# Design review: a nanobody against the RQC P-site tRNA stabilizing factor

The target is the bacterial RQC P-site tRNA stabilizing factor.

Target sequence: MRIDKYLKLTRIIKRRTIAQEACDQGRVSINDKVAKASTNVNMGDIIQIQFGEKLLKYEVLDIKEHVKKEDTESLYRML

Starting nanobody, numbered sequentially along the chain: EVQLVESGGGVVQPGGSLRLSCAASGFTFGDDTMSWVRQAPGKGPEWVSSILESHDITLYADSVKGRFTISRDNSKNTLYLQMNSLRPEDTALYYCARDRLFGEPPGFDVSSQGTLVTVSS

Predicted structure:
């Protein structure tokens, strides 16, 4: 699954266009490597998002094509 | 029309408290990241606090952590900043913004005009 889709689907970044822009600006990394919007996410990956001076970290716990809004938090663990 | 209107600024003594409010209109604000930013006289903007769109996770600048609390009431479309144990260095123009998840001014697509907070004896 593309990281821009994963971020939207998990509601970490609710708008796919904003997830794409964050990737294009180099704010998103997977396993310490800057990711493109098209980069694939794998189980157990560590997603990092630069938010100003804060670095947000999320562990990928599950990857599903369809998930209910109330179940989206179960797909990842914020570190 | 998307608007943010802040209130609650004023003059307060060191150690005092203030609560800032930011009323939103024209969007469903519970689905967006919201930030508080301040600008002291002669300085650039300083990020203060955010409440993230991802499950209302709250973040704070180190300079305010433990003294300030961000919250929101989605039924009133209102963002709050509770400021306790205020210090003279907290004196600034405070404004709220809708944040495209960057935590800095280039990521703000809507900002309020600001309310002045003055902390002095």
């Amino acid at each position: 699954m593309r990281i821009d889709k994963y971020l939207k689907l998990t509601r970490i970044i609710k708008r796919r266009t904003i997830a794409q822009e964050a990737c294009d600006q180099g704010r998103v990394s997977i396993n310490d490597k800057v990711a493109k919007a098209s980069t694939n996410v794998n189980m157990g990956d560590i997603i990092q998002i630069q938010f100003g001076e804060k670095l947000l970290k999320y562990e990928v716990l599950d990857i599903k094509e369809h998930v209910k809004k109330e179940d989206t938090e179960s797909l990842y663990r914020m570190l | 029309e998307v608007q943010l209107v802040e209130s609650g600024g004023g003059v307060v003594q060191p150690g005092g408290s203030l609560r800032l409010s930011c009323a939103a209109s024209g969007f469903t604000f519970g689905d967006d990241t919201m930030s508080w930013v301040r600008q002291a006289p002669g300085k650039g903007p300083e990020w203060v606090s955010s409440i993230l769109e991802s499950h209302d996770i709250t973040l704070y600048a180190d300079s305010v952590k433990g003294r300030f609390t961000i919250s929101r009431d989605n039924s009133k479309n209102t963002l709050y900043l509770q400021m306790n144990s205020l210090r003279p260095e907290d004196t600034a123009l405070y404004y709220c913004a809708r944040d495209r998840l960057f935590g800095e001014p280039p990521g703000f697509d809507v900002s309020s005009q600001g309310t002045l907070v003055t902390v002095s004896s």

All structures and binding changes described here are computational predictions, not measurements.

## E to Y at position 53

The starting nanobody is the first reference, the design a variant has to beat. Its E53, in CDR2, rests against target K14 and hydrogen-bonds with it. Set against the reference, the tyrosine variant is indistinguishable in predicted binding, and E53 stays.

Y53 hydrogen-bonds to target R11 and lies against R11, I13 and K14. Nearby, binder D31 loses its salt bridges to target R11 and K14, while binder D32 switches from R15 to K14. The gains and losses probably cancel.

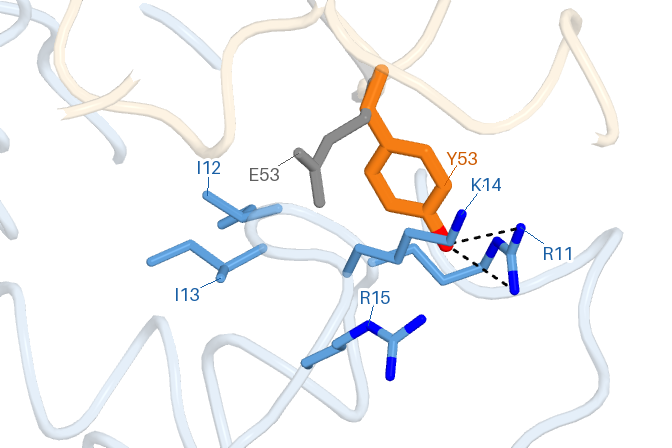
E to Y at position 53 beside target R11 through R15, with the old side chain gray, the new one orange and target residues blue. In every panel, a dashed line is a polar contact in that particular model; the text counts only contacts that most of the models share.

## I to E at position 57

Binder I57, in CDR2, touches M78 on a target strand. With glutamate here, the binder is a stronger predicted hit and becomes the reference.

E57 still touches M78, so the local contact does not explain the gain. Elsewhere, target R27 trades a salt bridge with binder E104 for a hydrogen bond to the backbone of binder L101, which may contribute.

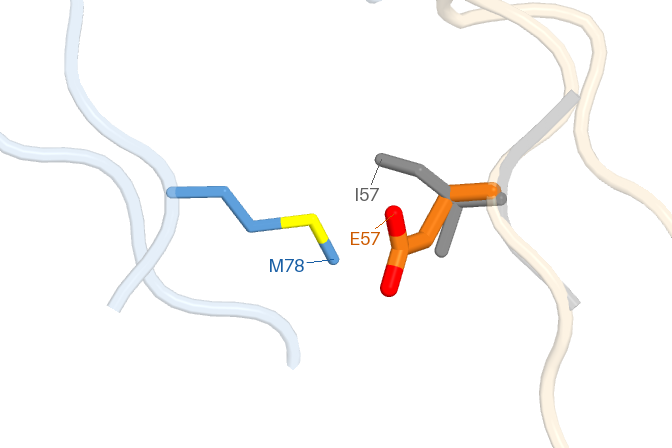
I to E at position 57, beside target M78.

## S to H at position 50

Binder S50, at the base of CDR2, sits against target F51. Histidine versus the reference is predicted to be far weaker, and serine stays.

The variant cannot be placed reliably on the target. A likely reason is that an imidazole ring needs more room than F51 leaves.

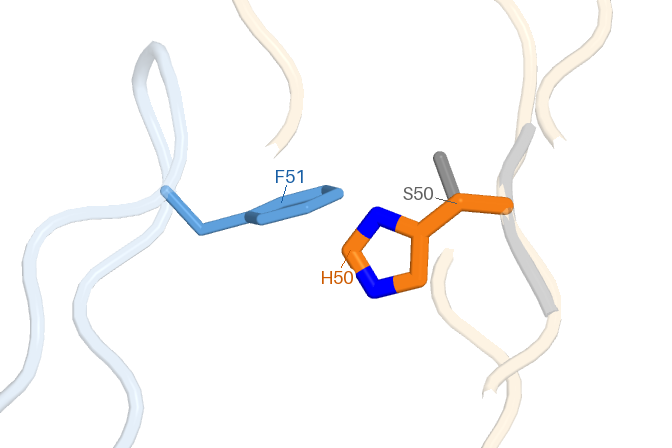
S to H at position 50, overlaid on the reference pose beside target F51.

## F to D at position 102

Binder F102, in CDR3, lies against target Q25 and R27 and makes a backbone-to-backbone hydrogen bond with G52. The mutation greatly reduces predicted target engagement and is dropped.

No dependable complex emerges. Aspartate could in principle pair with R27, but that apparently cannot replace a broad aromatic surface.

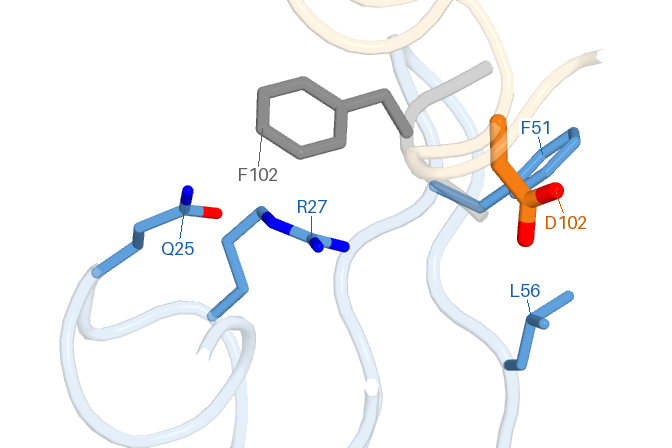
F to D at position 102, overlaid on the reference pose with target Q25, R27, F51 and L56.

## E to Y at position 57

Binder E57 contacts target M78 in the reference. Following mutation to tyrosine, the binder is expected to hold the target less tightly, so glutamate stays.

Y57 keeps the M78 contact, but target R27 leaves the backbone of binder L101 and returns to binder E104. This reverses the earlier exchange and suggests that the backbone bond matters, though how position 57 influences it is unclear.

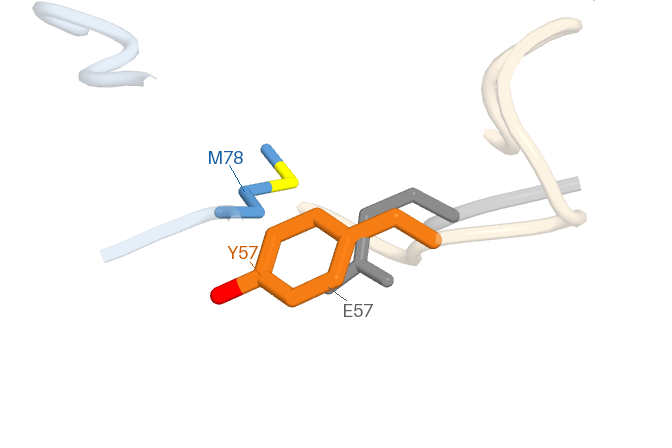
E to Y at position 57, beside target M78.

## D to S at position 99

Binder D99, in CDR3, leans on target F51. The predicted affinity of the serine variant comes out behind the reference, and D99 is retained.

S99 has no lasting contact with the target. Binder L101 loses target I13, F51 and the R27 hydrogen bond, while binder F102 takes up I13 and F51. Aspartate may therefore help hold the loop in shape.

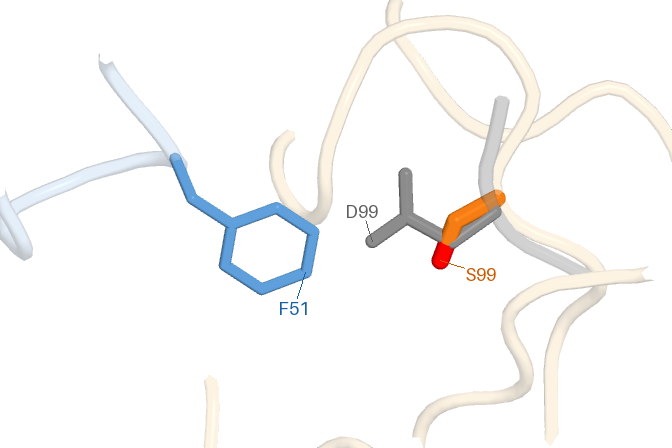
D to S at position 99, beside target F51.

## G to Y at position 103

Binder G103, in CDR3, only grazes target F51 and G52. Compared with the reference, the tyrosine variant has far inferior predicted binding and is set aside.

Its position on the target is uncertain. The loop may need glycine's backbone freedom, or simply lack space for a ring.

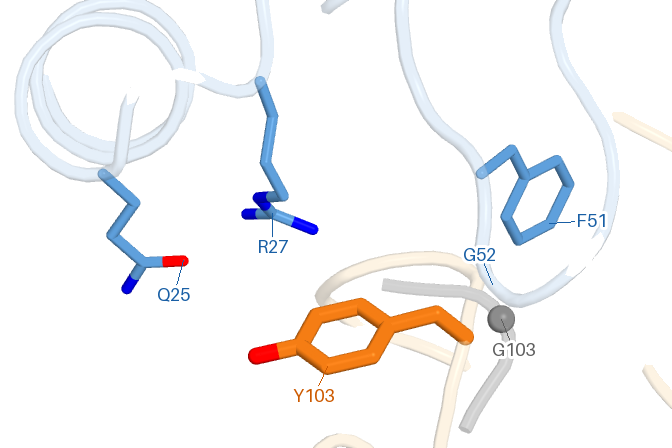
G to Y at position 103, with target Q25, R27, F51 and G52.

## L to M at position 52

Binder L52, in CDR2, nestles against target F51 and L56. With methionine, the binder is a much weaker predicted hit, and leucine stays.

No trustworthy binding geometry is available to explain the loss. Both residues are hydrophobic, so leucine's shorter, branched shape may be what suits this surface.

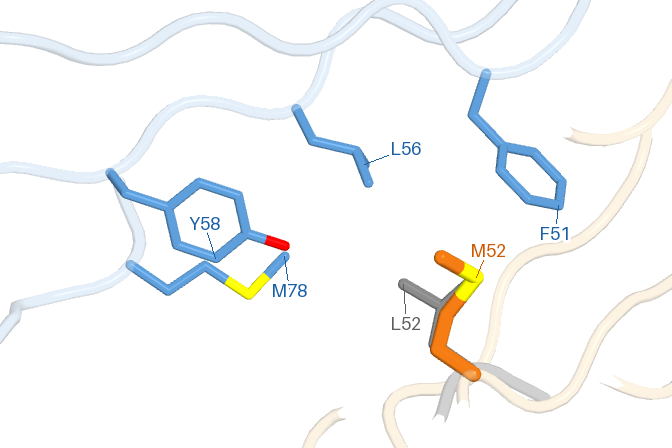
L to M at position 52, with target F51, L56, Y58 and M78.

## D to Q at position 31

Binder D31, in CDR1, lies against target K14 and forms a salt bridge with it. Glutamine is computed to be weaker than the reference and is not kept.

Q31 merely brushes target K14 and K69. The likely cost is the loss of a negative charge beside this basic target loop.

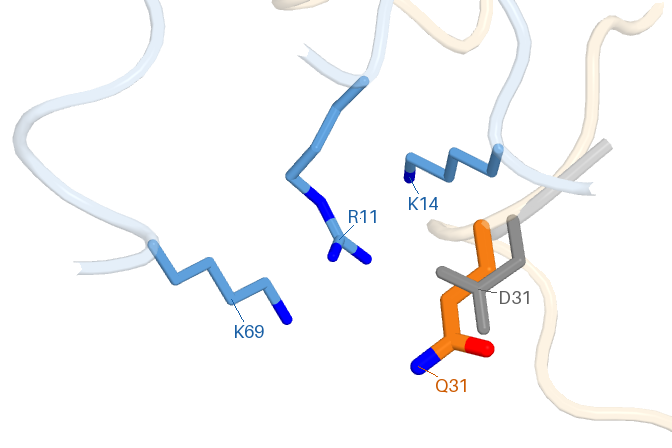
D to Q at position 31, with target R11, K14 and K69.

## H to D at position 55

Binder H55, in CDR2, hydrogen-bonds to target T72 and Y76 and rests against E73 and Y76. The modelled effect of aspartate is sharply reduced engagement, so histidine remains.

The variant has no convincing placement. Aspartate removes the ring and would put a negative charge near target E73, and either change could be responsible.

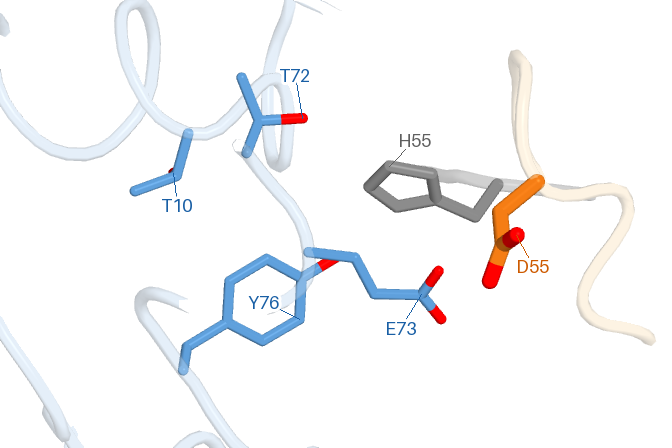
H to D at position 55, overlaid on the reference pose with target T10, T72, E73 and Y76.

## D to W at position 99

Binder D99 borders target F51. After mutation to tryptophan, the binder is predicted to bind far less tightly, and the reference stands.

The complex is too uncertain to assign contacts, though the indole may crowd F51. Since small serine also falls behind, aspartate's particular size and charge probably suit this part of CDR3.

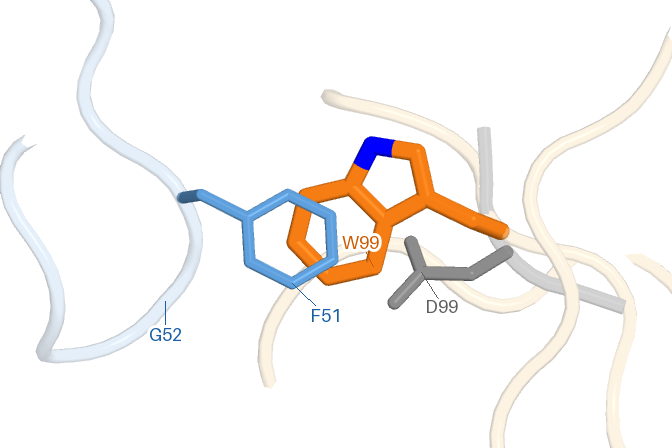
D to W at position 99, with target F51 and G52.

## E to P at position 57

Binder E57 lies alongside target M78. In predicted affinity, the proline variant comes out far behind the reference and is discarded.

No reliable bound arrangement is found. Proline restricts the backbone and removes its amide hydrogen, which could distort this end of CDR2.

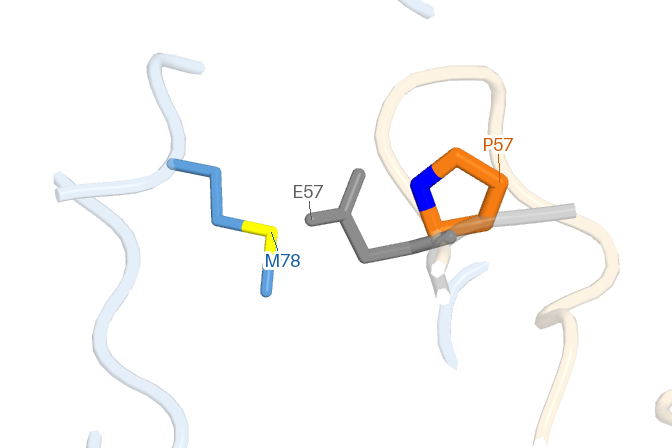
E to P at position 57, beside target M78.

## S to R at position 54

Binder S54, in CDR2, touches I12 in a target loop. Set against the reference, the arginine variant is greatly inferior in modelled binding, so serine stays.

Its contacts cannot be read with confidence. A long, positive side chain may be hard to fit here, especially near target R11.

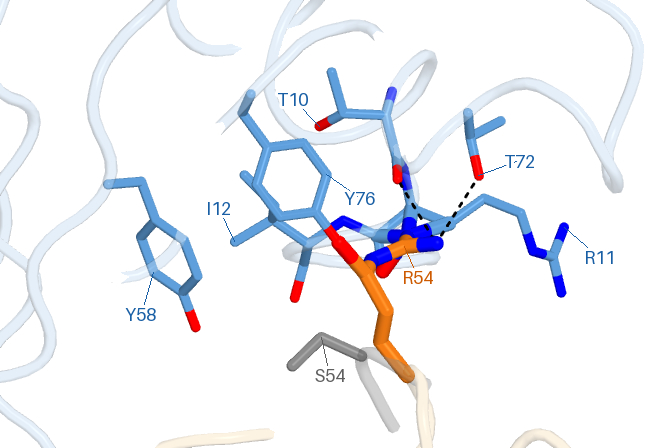
S to R at position 54, with target T10, R11, I12, Y58, T72 and Y76.

## S to N at position 54

The same binder serine, next to target I12, now becomes asparagine. This binder is a weaker predicted hit than the reference and is not carried forward.

N54 keeps I12 and adds hydrogen bonds to target Y58 and Y76. However, binder H55 no longer rests on target Y76, binder F102 leaves target Q25, and the binder L101 backbone loses target R27 to binder E104. The larger residue seems to win its new bonds at the expense of the wider fit.

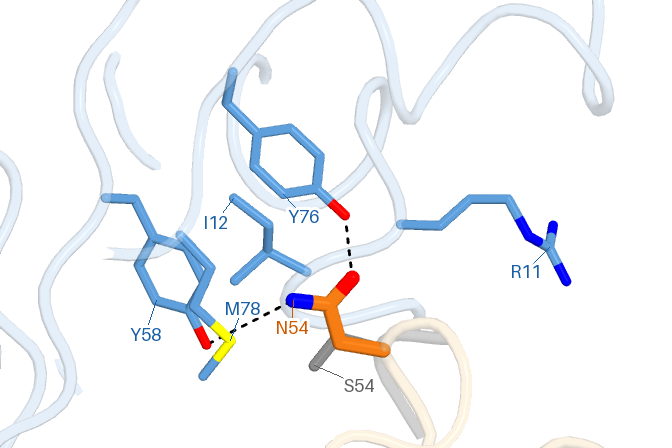
S to N at position 54, with target R11, I12, Y58, Y76 and M78.

## L to I at position 101

Binder L101, in CDR3, sits among target I13, I49 and F51, with its backbone hydrogen-bonded to R27. Isoleucine and the reference are predicted to be equivalent, and leucine stays.

I101 loses I49 but retains the other contacts. That is apparently enough for a hydrophobic residue of the same size.

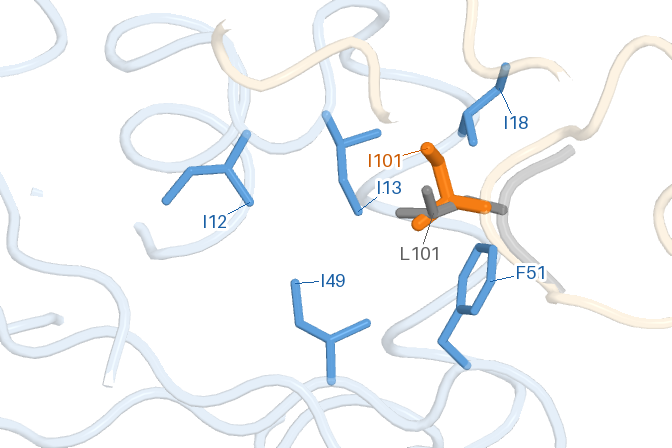
L to I at position 101, with target I12, I13, I18, I49 and F51.

## L to F at position 101

Binder L101 again starts against the hydrophobic patch of target I13, I49 and F51. Phenylalanine improves predicted engagement, and this variant becomes the reference.

F101 preserves those contacts and the backbone bond to target R27, and also reaches target L56. Binder H55 gains a hydrogen bond to the backbone of target E73. The larger ring probably fills the patch more completely than leucine or isoleucine.

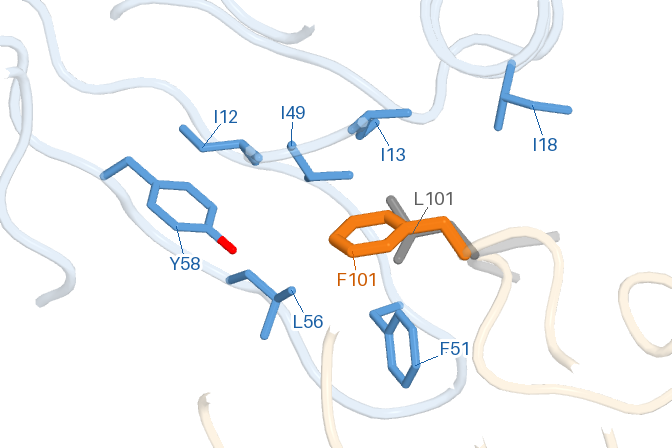
L to F at position 101, with target I12, I13, I18, I49, F51, L56 and Y58.

## D to N at position 32

Binder D32, in CDR1, makes only glancing contact with target R15. Following mutation to asparagine, the binder is expected to bind more tightly, and it becomes the reference.

N32 hydrogen-bonds to R15, and the backbone of binder G30 gains a hydrogen bond to target K14, although binder H55 loses its bond to the target E73 backbone. The neutral amide may seat CDR1 better than a charge that was poorly paired.

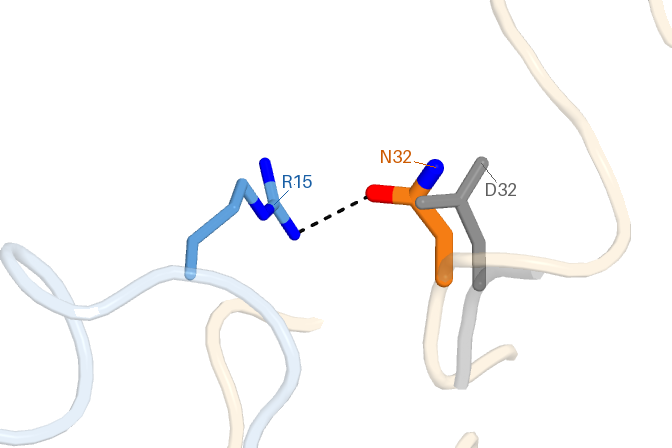
D to N at position 32, beside target R15.

## F to G at position 101

Binder F101 contacts target I13, I49, F51 and L56, and its backbone bonds to R27. The computed affinity of the glycine variant comes out behind, so phenylalanine stays.

G101 scarcely reaches F51 and loses the R27 bond. Binder F102 picks up target A22 and binder E104 pairs with R27, but these apparently do not make up for the vacated hydrophobic patch.

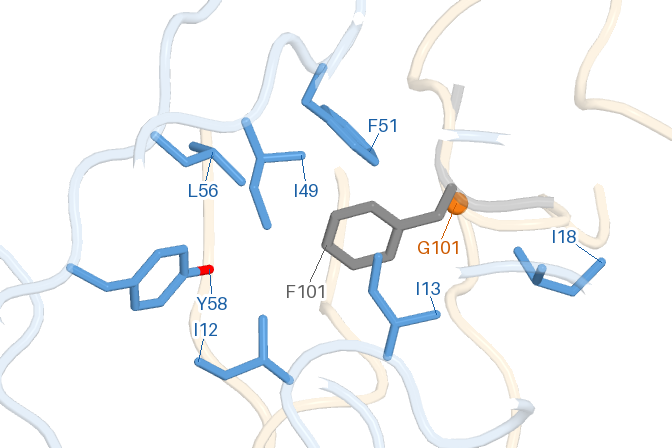
F to G at position 101, with target I12, I13, I18, I49, F51, L56 and Y58.

## The final design

The best design carries D to N at position 32, I to E at position 57 and L to F at position 101. It is predicted to bind far better than the starting nanobody, and its interface is modelled with confidence.

Final sequence: EVQLVESGGGVVQPGGSLRLSCAASGFTFGDNTMSWVRQAPGKGPEWVSSILESHDETLYADSVKGRFTISRDNSKNTLYLQMNSLRPEDTALYYCARDRFFGEPPGFDVSSQGTLVTVSS

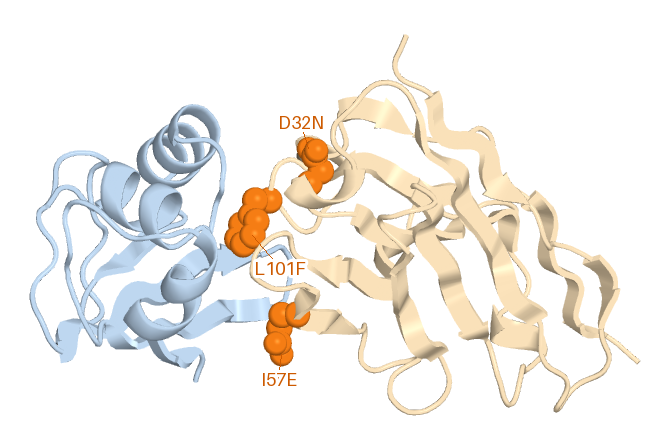
The final complex, with the target pale blue, the binder pale orange and the side chains that differ from the start as orange spheres.

## What this target wants from a binder

The predictions favor a close fit around target F51, which binder T33, W47, S50, L52, L59, D99 and F101 surround. Position 101 rewards a large hydrophobic side chain, with phenylalanine the best of those tried. Nearby, the preferred residues are small serine at 50, branched leucine at 52, aspartate at 99, phenylalanine at 102 and glycine at 103. Favored designs also tend to bond target R27 to the backbone of binder position 101 rather than to binder E104.

Along the target's basic R11 to R15 loop, the predictions favor well-placed polar partners: an acid at binder position 31 and a neutral amide at 32, with glutamate or tyrosine tolerated at 53. In CDR2 they prefer serine at 54 against target I12, histidine at 55 against target E73 and Y76, and glutamate at 57 beside target M78. Salt bridges from binder D62 to target K54 and from binder R100 to target E21 also appear, though no variant tests them.

The changes to avoid, by these predictions, are added bulk at binder positions 50, 54, 99 and 103, aspartate at 55 or 102, methionine at 52, proline or tyrosine at 57, loss of the charge at 31, and smaller side chains at 99 or 101.